# Fitting a minibinder to the helices of a DUF4142 protein

The surface this binder covers is formed mainly by two helical stretches, far apart in sequence but neighbours in the fold. It mixes nonpolar side chains with serines and charged residues. The target is a DUF4142 domain-containing protein from Mucilaginibacter, and the binder is a 66-residue minibinder with three helices.

Target sequence: MKKVIYFLSGVALFGFASCMNNKPAKNYNQLVDEATSSFIKQGLEAGQTEIKASKIAETNSKNPRVISFAKMMIADHSQAGDELEKIAINNRVRGEDSISTVHQQNISDLTNLSGNKFDKAYMQMMVADHRDAVKLFTEATKNQNEDILKFAKKTLPVLQTHLDSANAVSASLK

Starting binder: DEMSEEEKKLFLMEFLLDSFAKRAKANGLDSEDEQKLNRRRNVRFLKGMSVDDLKEFAPAYMETLA

Here is the predicted structure of the unmutated complex.
């Protein structure tokens, strides 16, 4: 017991010299961490949800504030989605083929509404989704992956404006 | 001292654009190029509104900041 401890201590000192093989970096291009993969998948799914819901709002709403917000959603999330797809490819992450079951149900519920009921439901969905997106992207600014960090820092201020604007449009509805 | 409807719209838009820019900068939008792109996004958004829409939007927006 005591002899093994002494020899292990000595080996540990020389074992550090063995780590000078300088090969730990060879596998990083073949690995993707769970936080990076999870963020990319959630971001792509969320952006597709916002675009799909907002295309419905462009046709189902007659309120100019709601329509203008929907056009902003389509434009901004399409641009962010294109950028995030490039990040996904660079990180060997594959997005899901479809949006989540929860978001699919939310969109289905919107399709059955018209007039002011549609506007209120759509804007409430946009508020809830952007609260979640702000949380997701705030956490992503702490990610050590440079693609994720830079994308999150650039996009988070835009998502804050979306959330503030969604709350404002929602509050302006009677 | 009456402003025309177009002048009222430009005033409300400029007020809102300044507020949007300040909040984006406070949230970490530091690049001048990104600030210009962000302003273009917000101009497109606000241009979709009439002066009457902006009169409804602006007070509601200011309440979200409080």
């Amino acid at each position: 017991m005591k002899k093994v401890i002494y020899f292990l201590s000595g080996v540990a000192l020389f074992g550090f010299a063995s780590c000078m093989n300088n090969k730990p970096a060879k596998n990083y291009n073949q690995l993707v961490d769970e936080a990076t993969s999870s963020f990319i998948k959630q971001g792509l799914e969320a952006g597709q949800t916002e675009i799909k819901a907002s295309k419905i709002a462009e046709t189902n709403s007659k309120n100019p504030r709601v329509i203008s917000f929907a056009k902003m959603m389509i434009a901004d999330h399409s641009q962010a989605g294109d950028e995030l797809e490039k990040i996904a490819i660079n990180n060997r992450v594959r997005g899901e083929d479809s949006i989540s079951t929860v978001h699919q149900q939310n969109i289905s519920d919107l399709t059955n509404l018209s007039g002011n009921k549609f506007d209120k439901a759509y804007m409430q969905m946009m508020v809830a989704d952007h609260r979640d997106a702000v949380k997701l992207f705030t956490e992503a600014t702490k990610n050590q992956n440079e693609d994720i960090l830079k994308f999150a820092k650039k996009t988070l201020p835009v998502l804050q404006t979306h959330l503030d604007s969604a709350n404002a449009v929602s509050a302006s509805l009677k | 001292d009456e402003m025309s409807e177009e002048e009222k719209k430009l005033f409300l838009m400029e007020f809102l654009l300044d507020s949007f820019a300040k909040r984006a900068k406070a949230n970490g939008l530091d690049s001048e190029d990104e600030q210009k792109l962000n302003r273009r996004r917000n101009v497109r958004f606000l241009k979709g509104m009439s002066v009457d829409d902006l009169k409804e939007f602006a007070p509601a927006y200011m309440e979200t900041l409080a």

All the structures and binding effects described here come from computation, and none has been measured.

In the starting model, the binder's Phe45 lies against the target's Ser68, Phe69, Met72 and Ser165, while the binder's Phe57 covers Ser165, Ala168 and Val169. Around them, the binder's Arg23, Arg41 and Asp53 form salt bridges with the target's Asp164, Asp76 and Arg65, respectively. Each step below substitutes one or more binder residues in the best design so far and is judged against that design.

## Step 1: Ala60→Pro

The Ala60→Pro change is predicted to hurt binding badly. Ala60 sits in the binder's third helix, resting against the target's Ala168, and with proline there the complex can no longer be modelled reliably. Proline lacks the backbone NH that a helix uses for hydrogen bonding, so it may distort this part of the binding face. Alanine stays.

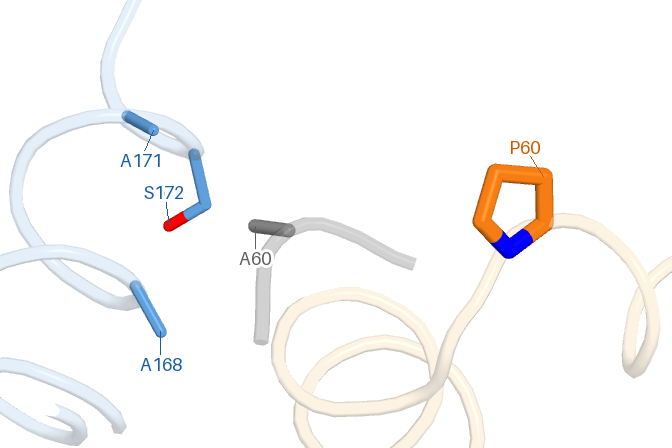
Ala60→Pro laid onto the earlier pose near the target's Ala168, Ala171 and Ser172, with the old side chain gray, the new one orange and target residues blue. Here and below, any dashes link polar atoms that lie close in one sampled model; the text goes by what most predictions agree on, which may be fewer bonds.

## Step 2: Leu65→Phe

Leu65→Phe is classed as reducing predicted affinity. The binder's Leu65, late in the third helix, only grazes the target's Asp164. With phenylalanine, the binder adopts a different pose, and the ring meets the target's Leu44, Glu85, Ala88, Ile89 and Gly95. Those contacts come with a move away from the original arrangement and evidently do not make up for it, so leucine is retained.

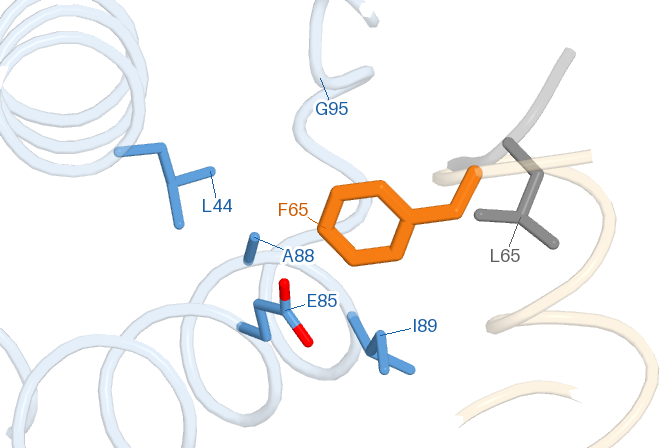
Leu65→Phe, with the old binder laid onto the new pose beside the target's Leu44, Glu85, Ala88, Ile89 and Gly95.

## Step 3: Asn38→Trp

Carrying Asn38→Trp, the modelled complex appears far less stable than the best design so far. Asn38, in the binder's second helix, just brushes the target's Val158. Tryptophan makes fuller contact with Val158 and reaches Thr161, but the pose shifts. The binder's Glu34 no longer rests on the target's Lys154, nor its Arg41 on Asp76. The larger side chain probably wins its own contacts by displacing those of its neighbours, and it is dropped.

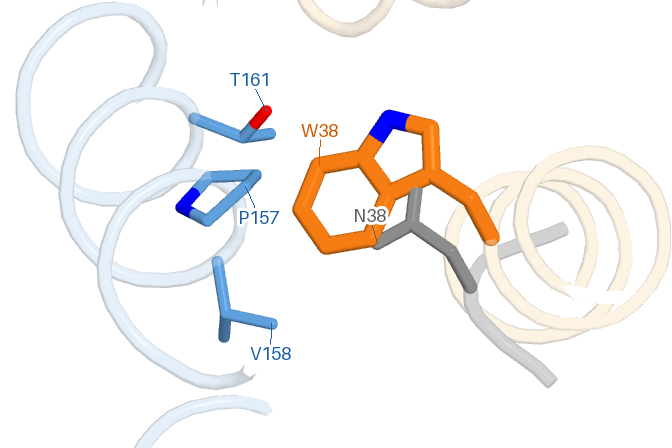
Asn38→Trp beside the target's Pro157, Val158 and Thr161.

## Step 4: Leu29→Val/Gly48→Lys/Glu56→Tyr/Tyr61→Val

This set is flagged for a large predicted loss of affinity. In the starting design, the binder's loop residue Leu29 touches the target's Pro157, and Gly48, in the next loop, skims Pro64 and Ser68. On the third helix, Glu56 meets the target's Arg65 and Tyr61 meets Asp164.

The variant has no dependable pose. Shortening two contacting side chains, removing an acid beside an arginine and replacing a flexible glycine could each contribute. None of them is kept.

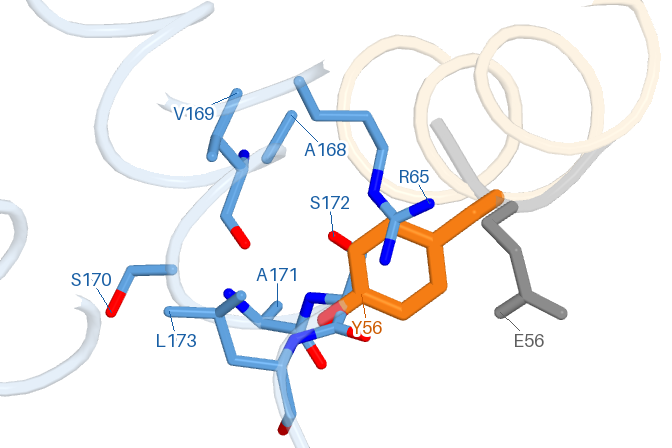
Glu56→Tyr laid onto the earlier pose near the target's Arg65, Val169 and Ser172.

## Step 5: Phe57→Ala

If Phe57→Ala is introduced, the predicted verdict is severe impairment. The binder's ring spans the target's Ser165, Ala168 and Val169, and once it is cut back to a methyl group, no convincing bound arrangement emerges. Because this substitution stands alone, it is direct evidence that the position matters. Small target side chains like these probably need a broad hydrophobic partner to cover them. Phe57 remains.

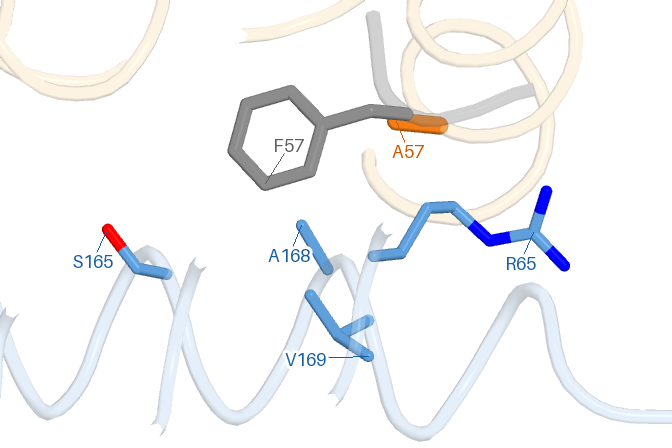
Phe57→Ala with the target's Arg65, Ser165, Ala168 and Val169.

## Step 6: Phe20→Tyr/Ala24→Ser/Asn42→Arg/Phe57→Met

These substitutions are expected to weaken binding greatly. The binder's Phe20 and Ala24, in the first helix, and Asn42, in the second, make only glancing contact with the target's Ser165, Pro157 and Thr161, respectively. Methionine at 57 keeps a hydrophobic side chain but gives up the flat ring over Ala168 and Val169.

The variant cannot be placed with confidence and is discarded. Step 5 makes the lost ring a suspect, though the other substitutions may share the blame.

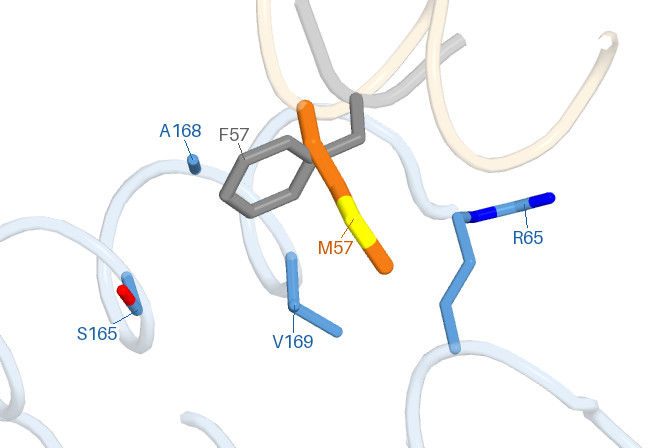
Phe57→Met laid onto the earlier pose by the target's Ser165, Ala168 and Val169.

## Step 7: Arg23→Tyr/Arg44→Asn/Phe45→Tyr/Glu56→Arg

The prediction classes this variant as strongly affinity-reducing. It removes the charge that pairs the binder's Arg23 with the target's Asp164, and shortens the binder's Arg44, which lightly touches Ser68 and Asp76. It also adds a hydroxyl to the ring that sits against the target's Phe69 and Met72, and puts a positive charge beside the target's Arg65.

No reliable pose results. A lost salt bridge, crowding and charge repulsion are all plausible causes, and the set is left behind.

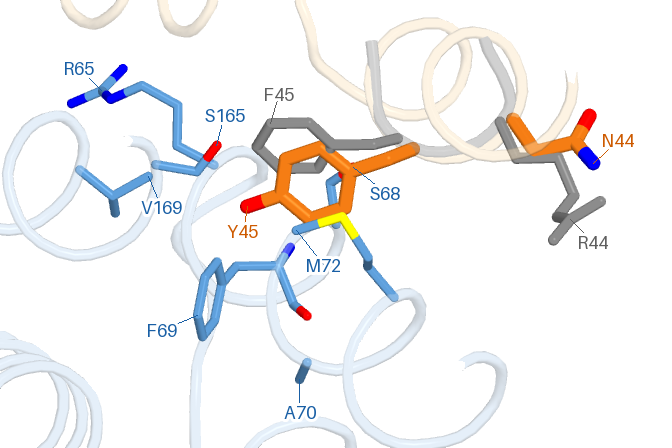
Phe45→Tyr and Arg44→Asn laid onto the earlier pose near the target's Ser68, Phe69 and Met72.

## Step 8: Leu29→Met/Phe45→Tyr/Asp53→Asn/Glu56→Thr

With these substitutions, the predicted complex looks much less stable than the best design so far. The binder's Asp53 and Glu56 both face the target's Arg65, and neutralizing them removes the salt bridge from Asp53 along with the neighbouring charge. The binder's contact with Pro157 at position 29 is altered too.

Again the placement is uncertain, and nothing carries forward. Tyr45 has now appeared in two losing sets, but never alone, so its own cost is unknown.

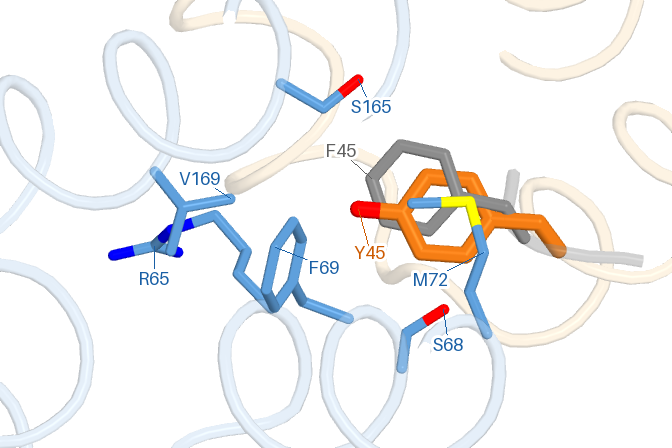
Phe45→Tyr laid onto the earlier pose among the target's Ser68, Phe69, Met72 and Ser165.

## Step 9: Glu34→Lys/Glu56→Val/Phe57→Leu/Ala60→Gln

The computed result flags a steep drop in affinity. The binder's Glu34 lies against the target's Lys154, so lysine there could bring like charges together. On the third helix, valine removes an acid near the target's Arg65, leucine replaces the ring over Val169, and glutamine adds polar bulk by Ala168. With no trustworthy pose to inspect, these effects cannot be separated. The starting design holds its place.

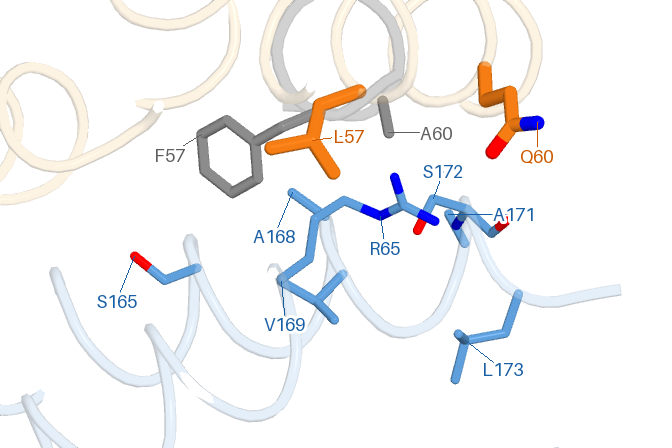
Phe57→Leu and Ala60→Gln near the target's Ser165, Ala168, Val169 and Ser172.

## Step 10: Glu56→Asp

With Glu56→Asp introduced, the predicted verdict is essentially no change. The binder's glutamate already touches the target's Arg65. Aspartate, one methylene shorter, keeps that contact and forms a salt bridge with it. A new ion pair need not bring a net gain, perhaps because charged groups give up favorable contact with water to form one. Glu56 stays in the best design so far.

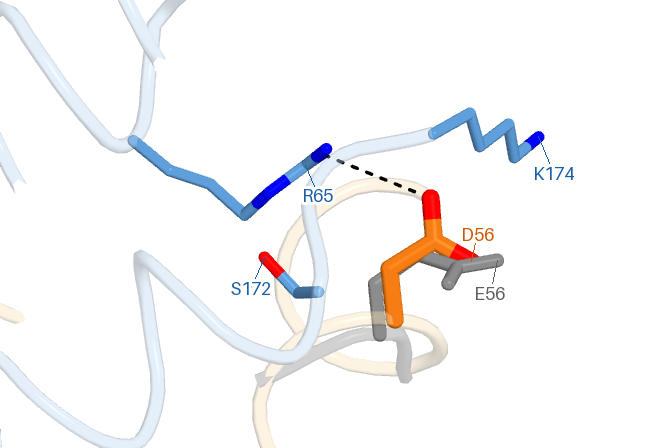
Glu56→Asp with the target's Arg65, Ser172 and Lys174.

## Step 11: Asp53→Glu/Glu56→Arg/Ala60→Val/Thr64→Asn

This group of changes is predicted to do major harm to binding. All lie in the binder's third helix. Glutamate lengthens the acid that pairs with the target's Arg65, and arginine puts a like charge beside that same residue. Valine adds branching against the target's Ala168, while asparagine replaces the threonine that touches Asn167. The variant finds no dependable pose, leaving the cause unresolved, and is set aside.

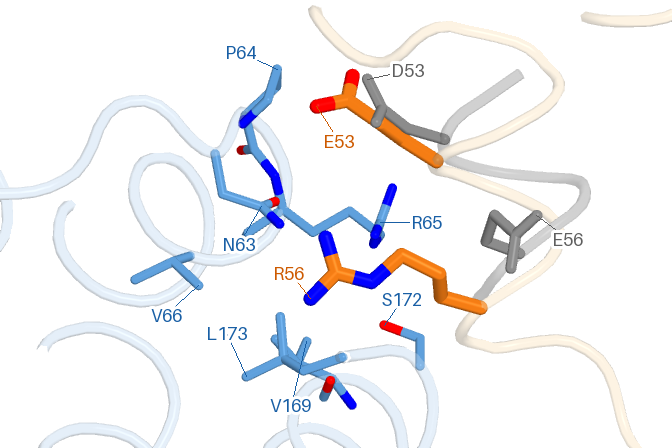
Asp53→Glu and Glu56→Arg laid onto the earlier pose near the target's Pro64 and Arg65.

## Step 12: Phe20→Gln/Phe45→Leu/Glu56→Asp/Phe57→Arg

This variant falls in the class of sharply reduced predicted affinity. The binder loses both rings that contact the target's Ser165, at 45 and 57, as well as the one that grazes it from position 20. Arginine at 57 also brings a charge to the nonpolar Ala168 and Val169.

The bound arrangement is too uncertain to read, and the set is not adopted. Asp56 was neutral alone, which points toward the phenylalanine replacements without singling one out.

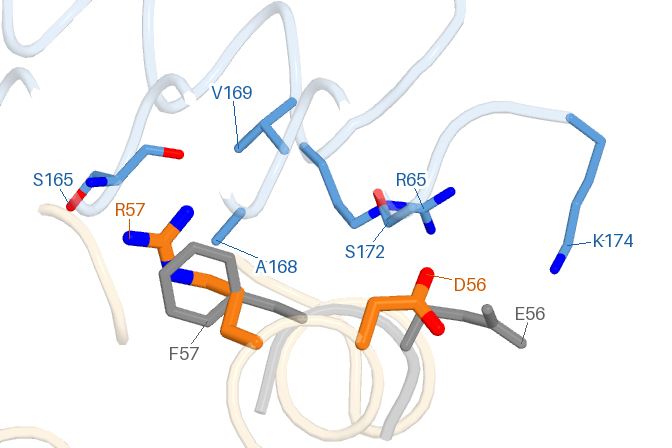
Phe57→Arg and Glu56→Asp laid onto the earlier pose by the target's Arg65, Ala168 and Val169.

## Step 13: Phe20→Met

Carrying Phe20→Met, the modelled complex appears far more stable than the best design so far. Both the old and the new side chain, in the binder's first helix, make only faint contact with the target's Ser165, so the contacts do not explain the gain. Flexible methionine might fit better within the binder and help position the residues that face the target, but that is conjecture. Met20 is carried forward in the new best design so far.

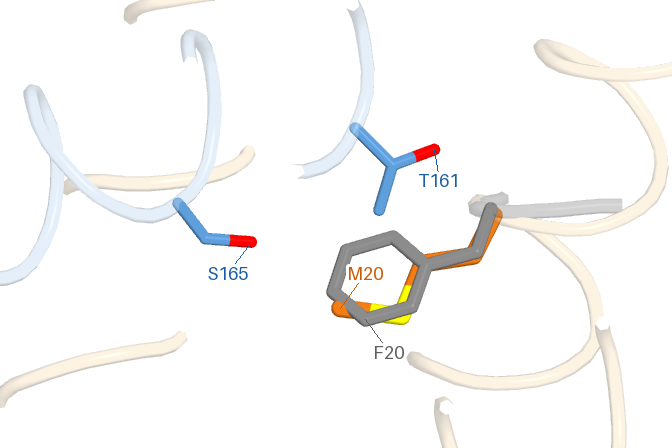
Phe20→Met near the target's Thr161 and Ser165.

## Step 14: Asn38→Met

Asn38→Met is flagged for a large loss of predicted affinity. The binder's asparagine sits at the edge of contact with the target's Val158, and the methionine variant yields no credible pose. Both a rigid tryptophan and a flexible methionine have now fared poorly here, suggesting that the position suits a smaller or more polar side chain. The design keeps Asn38, along with Met20.

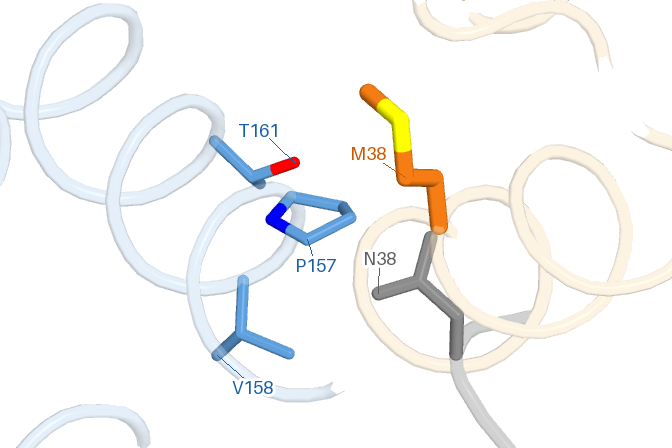
Asn38→Met beside the target's Pro157, Val158 and Thr161.

## Step 15: Met13→Lys/Asn27→Leu/Glu56→Asp/Thr64→Val

When these substitutions are introduced, the predicted verdict is improvement. The binder's position 13 makes no consistent target contact before or after. Leu27 keeps the asparagine's contacts with the target's Pro157 and Gln160, offering a nonpolar partner to the proline ring. Asp56 forms a salt bridge with the target's Arg65, whereas Glu56 in the Met20 design paired with Lys174. Val64, which has a methyl in place of threonine's hydroxyl, retains the target's Asn167 and Ala168 and adds Asp164.

Elsewhere, the binder's Arg41 gains contact with the target's Met72, and Ala60 with Ala171 and Ser172. In exchange, the binder's Glu34 loses a salt bridge to Lys154, Phe57 leaves Ser165 and Tyr61 leaves Asp164. Better nonpolar contact at 27 and 64 is a reasonable guess at the cause, but neither was tried alone. The whole set joins the best design so far.

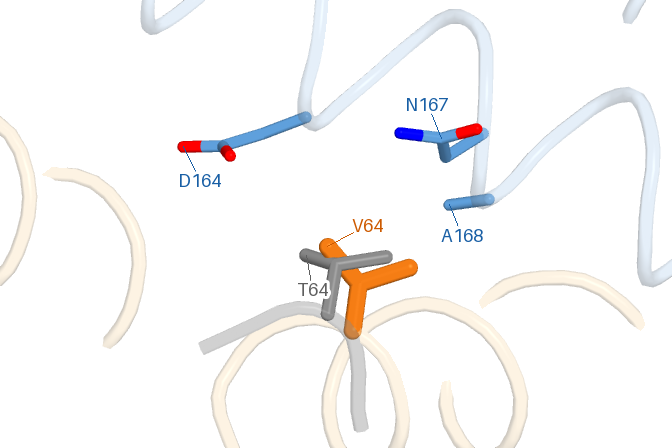
Thr64→Val against the target's Asp164, Asn167 and Ala168.

## Step 16: Arg23→Gln/Asp56→Glu/Ala60→Leu/Leu65→Phe

These changes are predicted to hurt binding substantially. The binder takes a different pose, in which Gln23 hydrogen-bonds to the target's Asp76 and the salt bridge to Asp164 is gone. Glu56 pairs with the target's Lys154 instead of Arg65. Leu60 also meets Lys154, abandoning the patch of Ala168, Ala171 and Ser172 that alanine occupied, and the binder's Phe65 makes no lasting contact.

Phe65 changed the pose by itself in step 2, so it may contribute here, as may the lost charge at 23 and the added bulk at 60. The set is not kept.

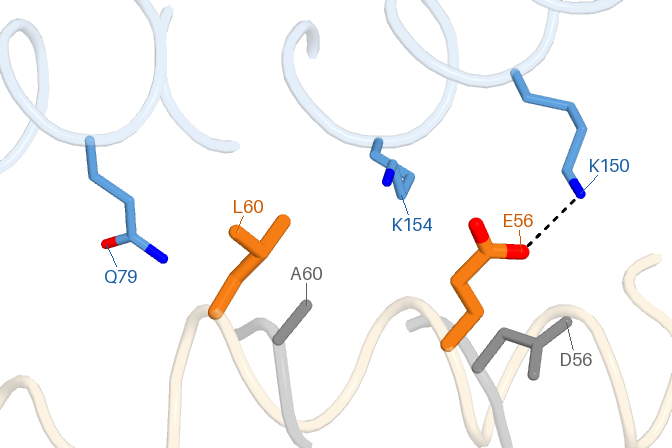
Ala60→Leu and Asp56→Glu, with the old binder laid onto the new pose near the target's Gln79, Lys150 and Lys154.

## The final design

The best design overall is the one from step 15, which differs from the start by Met13→Lys/Phe20→Met/Asn27→Leu/Glu56→Asp/Thr64→Val. It is predicted to bind far better than the starting binder, and its interface is modelled with confidence.

Final binder: DEMSEEEKKLFLKEFLLDSMAKRAKALGLDSEDEQKLNRRRNVRFLKGMSVDDLKDFAPAYMEVLA

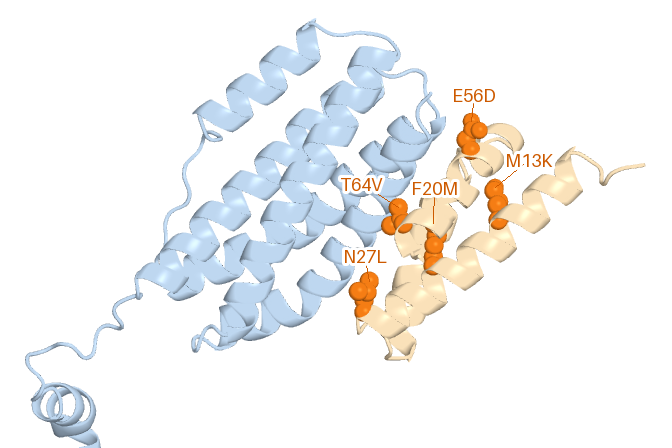
The whole final complex, with the target pale blue, the binder pale orange and the side chains that differ from the start shown as orange spheres.

## What this target wants from a binder

The predictions favor an aromatic center, with the binder's Phe45 against the target's Phe69 and Met72, and Phe57 over Ala168 and Val169. The evidence is firmest for Phe57, since Phe45 was only ever changed alongside other residues. Around that center, the favored design matches the target's charges, placing arginines at 23 and 41 opposite Asp164 and Asp76, and acids at 53 and 56 opposite Arg65.

At the edges, the favored design uses moderate nonpolar side chains: Leu27 and Leu29 by the target's Pro157, and Val64 by Asn167 and Ala168. A small alanine at 60 lies close to the target's helix. Methionine at 20 brings a large predicted gain despite hardly meeting the target.

The predictions argue against proline at 60, alanine at 57, large hydrophobic residues at 38 and phenylalanine at the binder's position 65. Less directly, they discourage removing the charges that face the target's Arg65 and Asp164. Extra contacts are a poor trade in these models when they pull the binder out of its pose.